A tyrosine on a strand of the target, a KTSC domain-containing protein from Burkholderiales, marks the site where this nanobody sits. Around it lie a neighbouring strand, a stretch of helix and loops bearing charged side chains.

Target sequence: MRFLALAAIAALYQVAAAETVQVKYHGAVSLDSFACSDVRENSDVSRICYDKAERYMVIQLKATNYHYCEIDAATVQALLSSSSKRQFFQSRIRGSGSDGPFDCRTHPIPKKYRQ

Starting nanobody sequence: QVQLVETGGGLVQPGGSLRLSCTASGFTVSKANMNWVRQAPGKGLEWLSGIGGILDTTYYADSVKGRFTISRDNAKNTLYLQMNSLQPDDTAVYFCAKARIFPSSGYYDVGAFTYWGQGTQVTVSS

Computed backbone of the complex, before any changes:
Amino acid sequence: MRFLALAAIAALYQVAAAETVQVKYHGAVSLDSFACSDVRENSDVSRICYDKAERYMVIQLKATNYHYCEIDAATVQALLSSSSKRQFFQSRIRGSGSDGPFDCRTHPIPKKYRQ
Amino acid sequence: QVQLVETGGGLVQPGGSLRLSCTASGFTVSKANMNWVRQAPGKGLEWLSGIGGILDTTYYADSVKGRFTISRDNAKNTLYLQMNSLQPDDTAVYFCAKARIFPSSGYYDVGAFTYWGQGTQVTVSS
């Protein structure tokens, strides 16, 4: 009669940690396959999440999540290491908005994150 | 629940080597910002090394650079610290710790770590 207790412990272990966020102009994205890091104070950038295998970044600016597509690991590392993450993001990632180098309107959203 | 359990401490002679392990539960080590910290007898906490969750970038305090190596085994959800060329000054309780902030451009203030293990004693003595 105690096998159910052991199974419940295993199930509790599996229930931990799946987070879903709302991405502006896209919808819900599960962060299960992402690695995320908070950003220190004095920045509009509050959190950076990256799925390296899919080259897909979700970045939180003030309280809003935005996504960027076909973004390489070297660019994400440079963002993480920058002294001004807002300035780096605006100039090197967002760029000219819809003509930016990683804009998901002109670079495909990975299949696992499509609506 | 988040838990961190350190093992692998012990007594070692000067010049010797030791590998510490930190097994985590309640989160995935490979996606977290993980750190090693030590406290020598009568001293404060000293940050030693960190590994980032996003891109596995590793960082070391100058005092251990070249002698210590941080790594992790994702299948075992375990963080490691390989310690070589150990000296009596390395005698301390060693902790693993989880942070929410990426360890960019060097080490973090240990006050920013949110979860800690209970520690494992390393003693370097002849």
């Amino acid at each position: 009669m105690r096998f159910l207790a052991l199974a419940a412990i295993a199930a509790l272990y599996q229930v931990a940690a799946a987070e879903t966020v709302q991405v502006k102009y896209h919808g819900a994205v599960s962060l299960d396959s992402f690695a995320c890091s908070d950003v220190r104070e004095n920045s509009d950038v509050s959190r950076i999440c990256y799925d390296k295998a899919e080259r897909y970044m979700v970045i939180q600016l003030k309280a809003t999540n935005y996504h960027y597509c076909e973004i390489d690991a070297a660019t994400v590392q440079a963002l993480l290491s920058s002294s001004s993450k807002r300035q780096f993001f605006q100039s090197r990632i967002r760029g000219s908005g819809s003509d930016g180098p990683f804009d998901c309107r002109t670079h495909p959203i990975p299949k696992k994150y499509r609506q | 629940q988040v838990q961190l359990v350190e093992t692998g401490g012990g007594l070692v002679q000067p010049g010797g080597s030791l590998r510490l392990s930190c097994t985590a539960s309640g989160f995935t080590v490979s996606k977290a910002n993980m750190n090693w910290v030590r406290q020598a007898p009568g001293k404060g906490l000293e940050w030693l090394s960190g590994i980032g969750g996003i891109l596995d970038t590793t960082y070391y305090a100058d005092s251990v650079k070249g002698r210590f190596t941080i790594s992790r085994d994702n299948a075992k959800n375990t963080l490691y610290l390989q310690m070589n060329s150990l000296q009596p000054d390395d005698t301390a309780v060693y902790f693993c710790a989880k942070a929410r902030i990426f360890p960019s451009s060097g080490y973090y203030d240990v006050g920013a770590f949110t979860y800690w293990g209970q520690g494992t004693q390393v003693t370097v003595s002849s």

All structures and binding changes here are computed, with a model judging predicted interfaces, and none is measured. Each design makes one substitution in the working design, the best variant so far.

At the start, the binder's CDR1 meets the target between D32 and S37. CDR2 lies across the strands around target Y50 and reaches the helix from A73 to L80, while CDR3 runs alongside target S37, D38 and R40.

## K to L at position 31

With K to L at position 31, in CDR1, the binder's predicted hold on the target loosens. Binder K31 hydrogen bonds to the backbone of target D32 and rests against S33 and A35. The leucine variant cannot be placed reliably, so its contacts are unknown. Leucine has no side-chain group to donate that hydrogen bond, which may account for the loss. K31 stays.

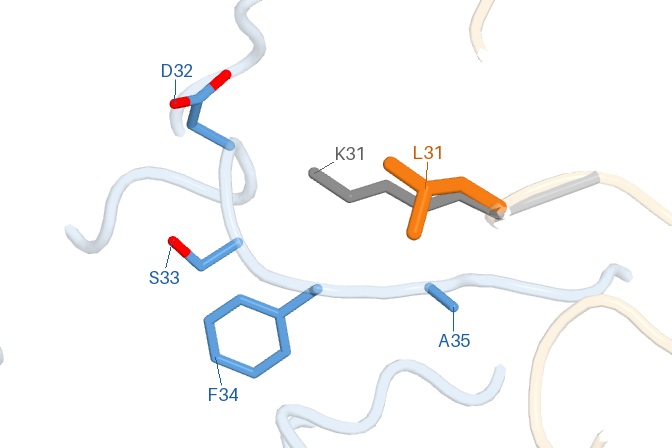
K to L at position 31 is laid onto the earlier pose, with the old side chain gray, the new one orange and target D32, S33, F34 and A35 blue. In every panel, a dashed line is a polar contact in that particular model; some don't hold up in repeat predictions, and the text doesn't count them.

## I to W at position 54

With I to W at position 54, in CDR2, the modelled complex seems far more loosely bound. Binder I54 nestles into a largely nonpolar patch formed by target A35, C36, S37, I48, Y50 and L80. No dependable pose emerges with tryptophan, whose double ring is probably too large for the space. The working design keeps I54.

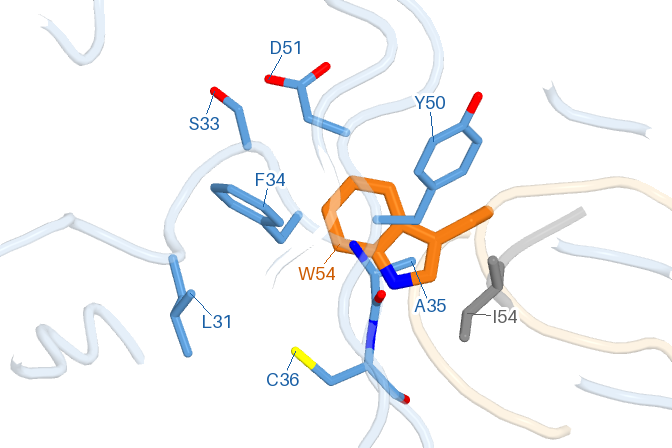
I to W at position 54 is overlaid on the earlier pose, near target F34, A35, C36 and Y50.

## A to Y at position 112

The variant with A to Y at position 112, in CDR3, is predicted to bind more strongly than the working design. Alanine makes no lasting contact with the target, whereas tyrosine lies against target R40. An aromatic ring offers a broad surface to arginine's long chain and flat charged end, so the added reach plausibly explains the gain. Y112 is carried forward.

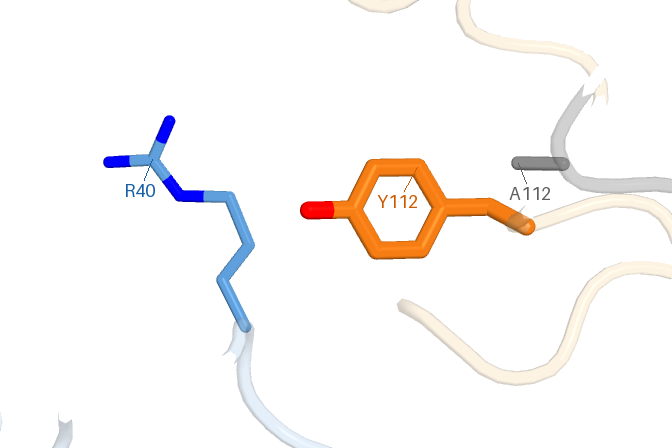
A to Y at position 112 is shown beside target R40.

## I to V at position 101

After I to V at position 101, in CDR3, the computed affinity is about the same. In the working design, I101 touches target D38. Valine touches both D38 and R40, and binder L55 picks up a contact with target Y50. Both side chains are branched and nonpolar, which may make them nearly interchangeable here. The extra contacts bring no clear benefit, and I101 stays.

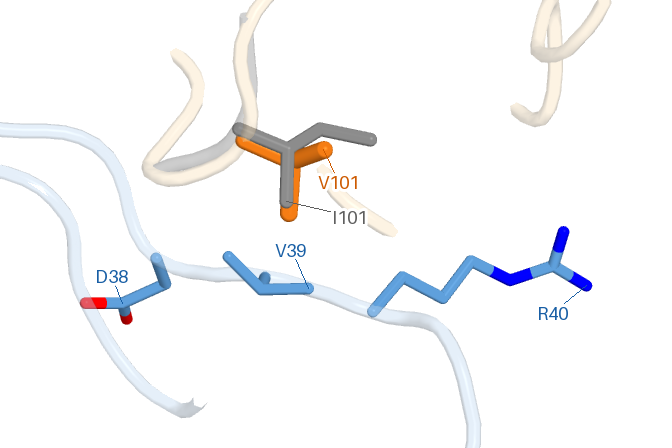
I to V at position 101 is shown with target D38, V39 and R40.

## K to M at position 31

With K to M at position 31, the binder's modelled grip weakens. The nanobody adopts a different pose, in which methionine meets target K52 and A53 in place of lysine's partners D32, S33 and A35. Methionine is long and flexible like lysine but, like leucine, lacks its amino group. The two substitutions together suggest that the charged, hydrogen-bonding tip matters, and K31 is retained.

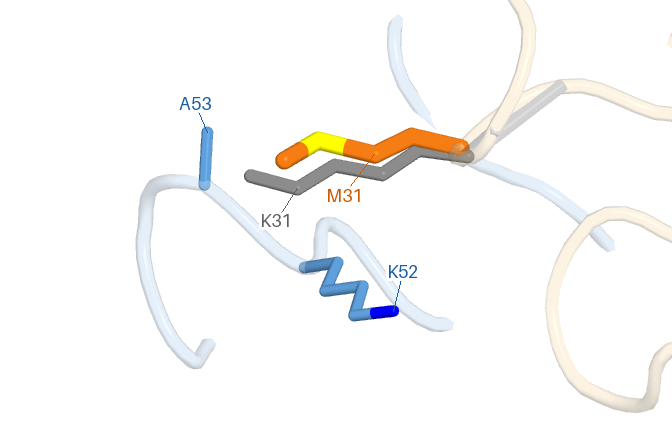
K to M at position 31 appears near target K52 and A53, with the old binder laid onto the new pose.

## Y to Q at position 59

With Y to Q at position 59, in CDR2, the predicted complex seems more loosely bound. Y59 of the working design hydrogen bonds to Q77 on the target helix. Glutamine finds no consistent partner, and the pose shifts. Although glutamine can form hydrogen bonds, it is shorter and more flexible, so it may fail to hold a polar group in the same place. Y59 remains.

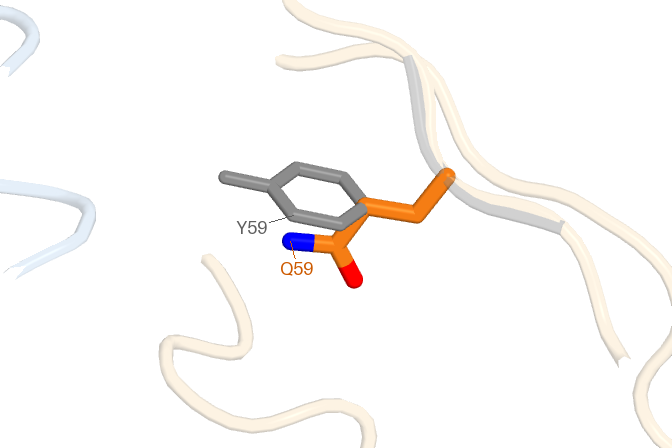
Y to Q at position 59 is shown with the old binder laid onto the new pose and no target residue close enough to draw.

## Y to R at position 59

For the variant with Y to R at position 59, computed binding is weaker than that of the working design. The hydrogen bond to target Q77 disappears, arginine settles on nothing in its place, and the binder sits differently. Since arginine has ample reach, length alone seems insufficient. Both replacements point to a role for tyrosine's rigid ring in positioning its hydroxyl, and Y59 is kept.

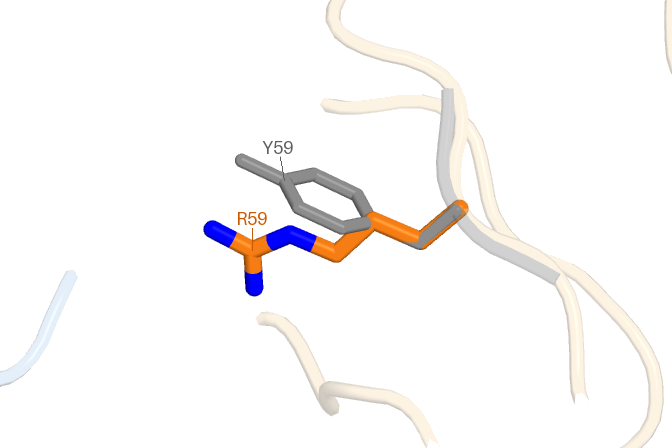
Y to R at position 59 is shown with the old binder overlaid on the new pose and no target residue within drawing distance.

## I to T at position 54

After I to T at position 54, the expected affinity is far lower. Isoleucine fills the patch between target A35, Y50 and L80, but the threonine variant has no trustworthy placement. Threonine is similarly branched, yet it is smaller and carries a hydroxyl. It probably covers less of the patch while bringing a polar group into surroundings that offer little in exchange for lost water. I54 stays.

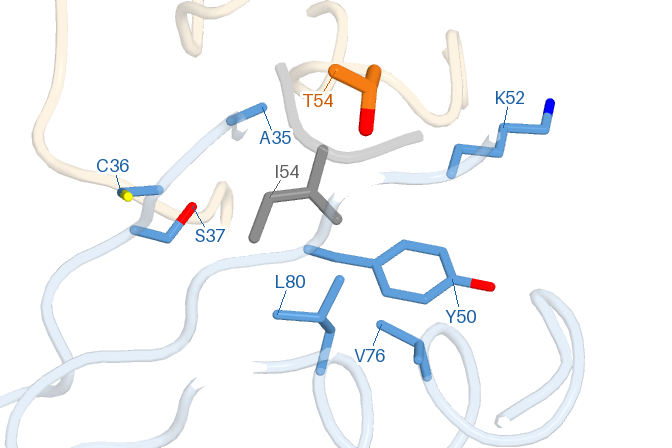
I to T at position 54 is laid onto the earlier pose, among target A35, C36, S37, Y50 and L80.

## I to D at position 101

With I to D at position 101, the predicted hold on the target loosens greatly. Isoleucine rests against target D38, and with aspartate the model reaches no convincing arrangement of the complex. A likely cause is repulsion between two neighbouring negative charges, which would also fit the tolerance of uncharged valine. The working design keeps I101.

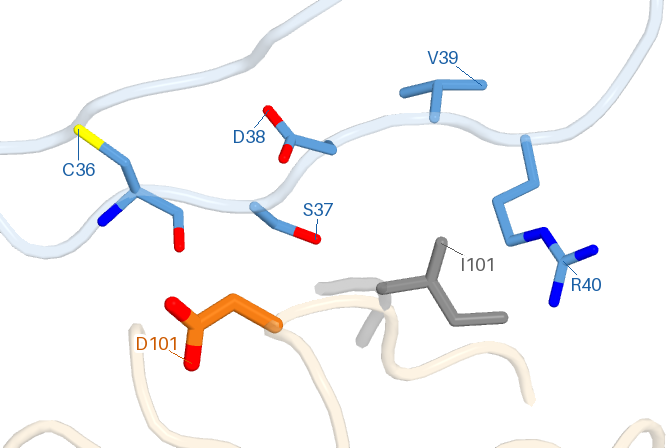
I to D at position 101 is shown along target residues C36 to R40.

## R to Y at position 100

With R to Y at position 100, in CDR3, the modelled complex seems much more loosely bound. Binder R100 lies against target D38, forms a salt bridge with it and shares a backbone-to-backbone hydrogen bond. The tyrosine variant's pose is too uncertain to interpret. Tyrosine cannot supply the positive charge, and losing the salt bridge may also unsettle the backbone pairing. R100 is retained.

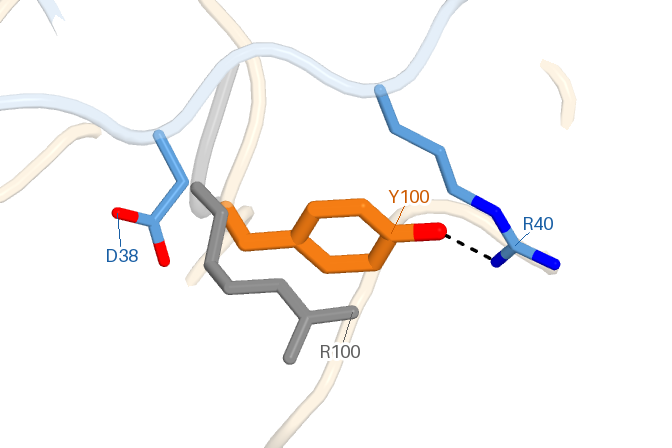
R to Y at position 100 is shown with target D38 and R40.

## A to S at position 99

The variant with A to S at position 99, in CDR3, has stronger predicted binding than the working design. Neither residue makes a sustained contact with the target, although binder L55 gains a contact with target Y50 elsewhere. Serine might influence how the loops sit, but the contacts at position 99 do not explain the result. S99 joins Y112 in the working design.

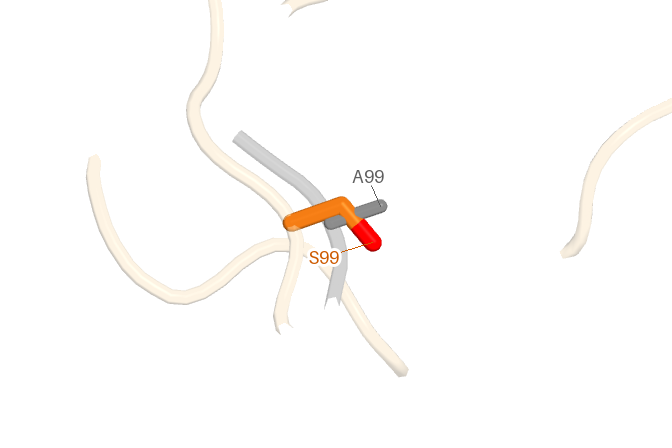
A to S at position 99 is shown with no target residue near enough to draw.

## Y to A at position 112

After Y to A at position 112, the computed affinity is lower. Returning to alanine removes the contact with target R40 and puts nothing in its place. This reversal supports the idea that the ring contributes in its own right, even with S99 present. Y112 stays.

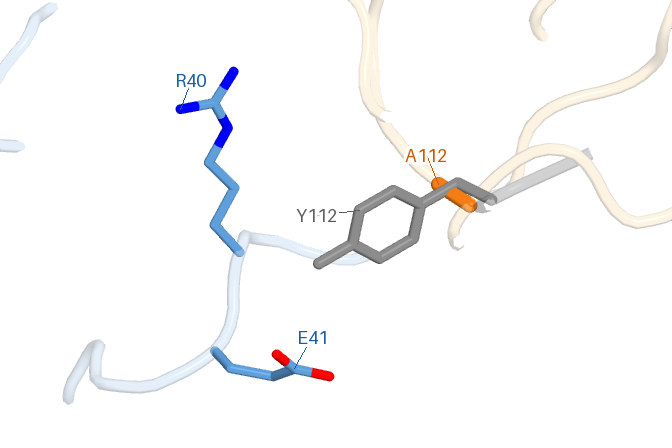
Y to A at position 112 is shown beside target R40 and E41.

## F to S at position 102

With F to S at position 102, in CDR3, the binder's modelled hold tightens. Phenylalanine leans on target S37, L80 and K85, while its backbone hydrogen bonds to S37. Serine gives up that packing, keeps the backbone bond and adds a side-chain hydrogen bond to S37. Binder I101 also gains contact with target V39.

A small polar residue may let CDR3 fit better along the target strand, outweighing the lost nonpolar surface. S102 is carried forward with S99 and Y112.

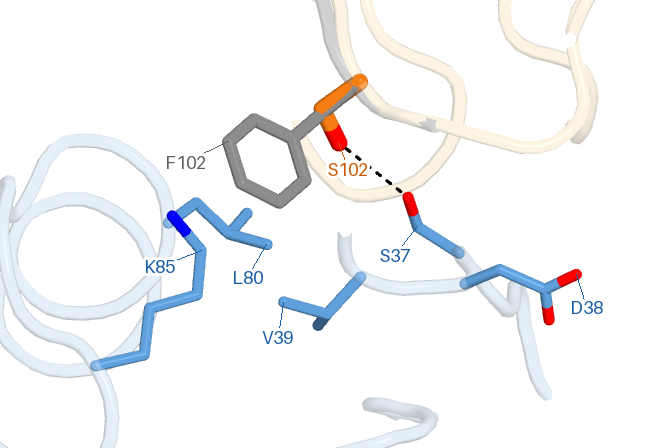
F to S at position 102 is shown with target S37, D38, V39, L80 and K85.

## I to W at position 54, revisited

With I to W at position 54, now alongside the altered CDR3, the predicted complex seems more loosely bound. Of isoleucine's partners, tryptophan keeps only target A35. It also presses against K52, bonds to K52 through its own backbone and donates a hydrogen bond to the backbone of S33.

The pose shifts, so that binder Y59 hydrogen bonds to target S81 and binder I101 touches target R40, while binder L55 loses target Y50, K52 and A73. The bulky ring appears to displace CDR2, at a cost the new contacts do not repay. I54 remains.

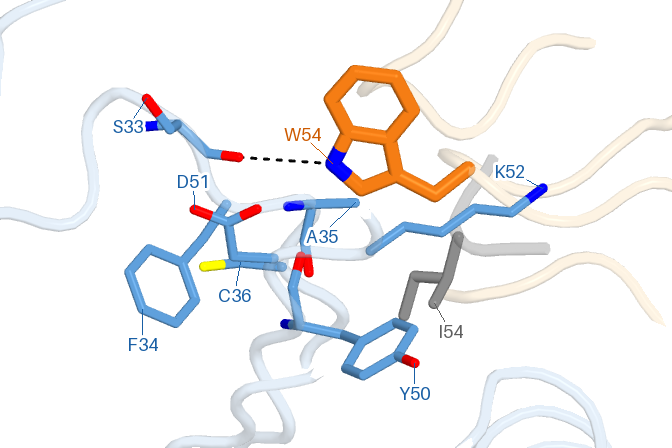
I to W at position 54 is shown near target S33, A35, Y50 and K52.

## I to V at position 54

For the variant with I to V at position 54, expected binding is weaker than that of the working design. Valine still touches target C36, S37, Y50 and L80 but no longer reaches A35 or I48. Being one carbon smaller, it seems to underfill the patch. The same substitution makes little difference at position 101, so how conservative a change is depends on its surroundings. I54 is kept.

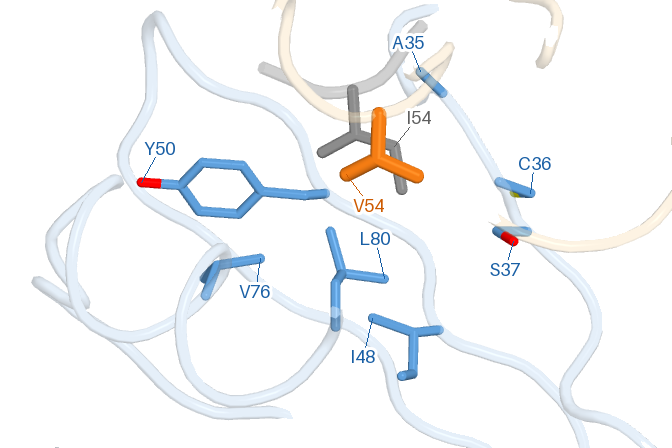
I to V at position 54 is shown among target A35, C36, S37, I48, Y50 and L80.

## The best design and what the target favors

The best design differs from the start by A to S at position 99, F to S at position 102 and A to Y at position 112. It is predicted to bind far more strongly than the starting nanobody, and its interface is modelled with confidence.

Final sequence: QVQLVETGGGLVQPGGSLRLSCTASGFTVSKANMNWVRQAPGKGLEWLSGIGGILDTTYYADSVKGRFTISRDNAKNTLYLQMNSLQPDDTAVYFCAKSRISPSSGYYDVGYFTYWGQGTQVTVSS

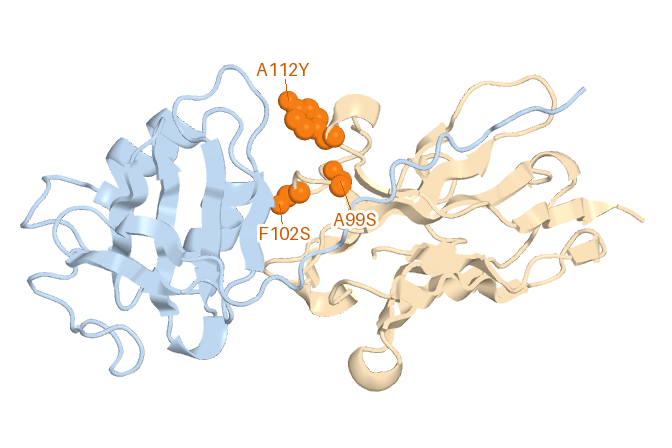
The whole final complex is shown with the target pale blue, the binder pale orange and the side chains that differ from the start as orange spheres.

The predictions favor a closely fitted nonpolar centre in CDR2. Isoleucine at position 54 suits the patch around target I48, Y50 and L80, with binder L55 beside it spanning Y50 and the helix. Around this centre they favor well-placed hydrogen bonds, from lysine at 31 to the backbone of target D32 and from tyrosine at 59 to target Q77. Binder N33 and T57 also bond to target S37 and Q77 respectively, although they, like L55, are not varied here.

In CDR3, the predictions favor a positive arginine at 100 for target D38, a branched nonpolar residue at 101 and a small hydrogen-bonding serine at 102 for target S37. Tyrosine at 112 joins binder Y107 against target R40 and, in the final model, hydrogen bonds to the backbone of target E41. Serine is preferred to alanine at 99 for reasons that remain unclear.

The changes they disfavor are a bulkier, smaller or polar residue at 54, a nonpolar replacement at 31, glutamine or arginine at 59, and alanine at 112. Next to target D38, they weigh heavily against trading away the positive charge at 100 or adding a negative one at 101.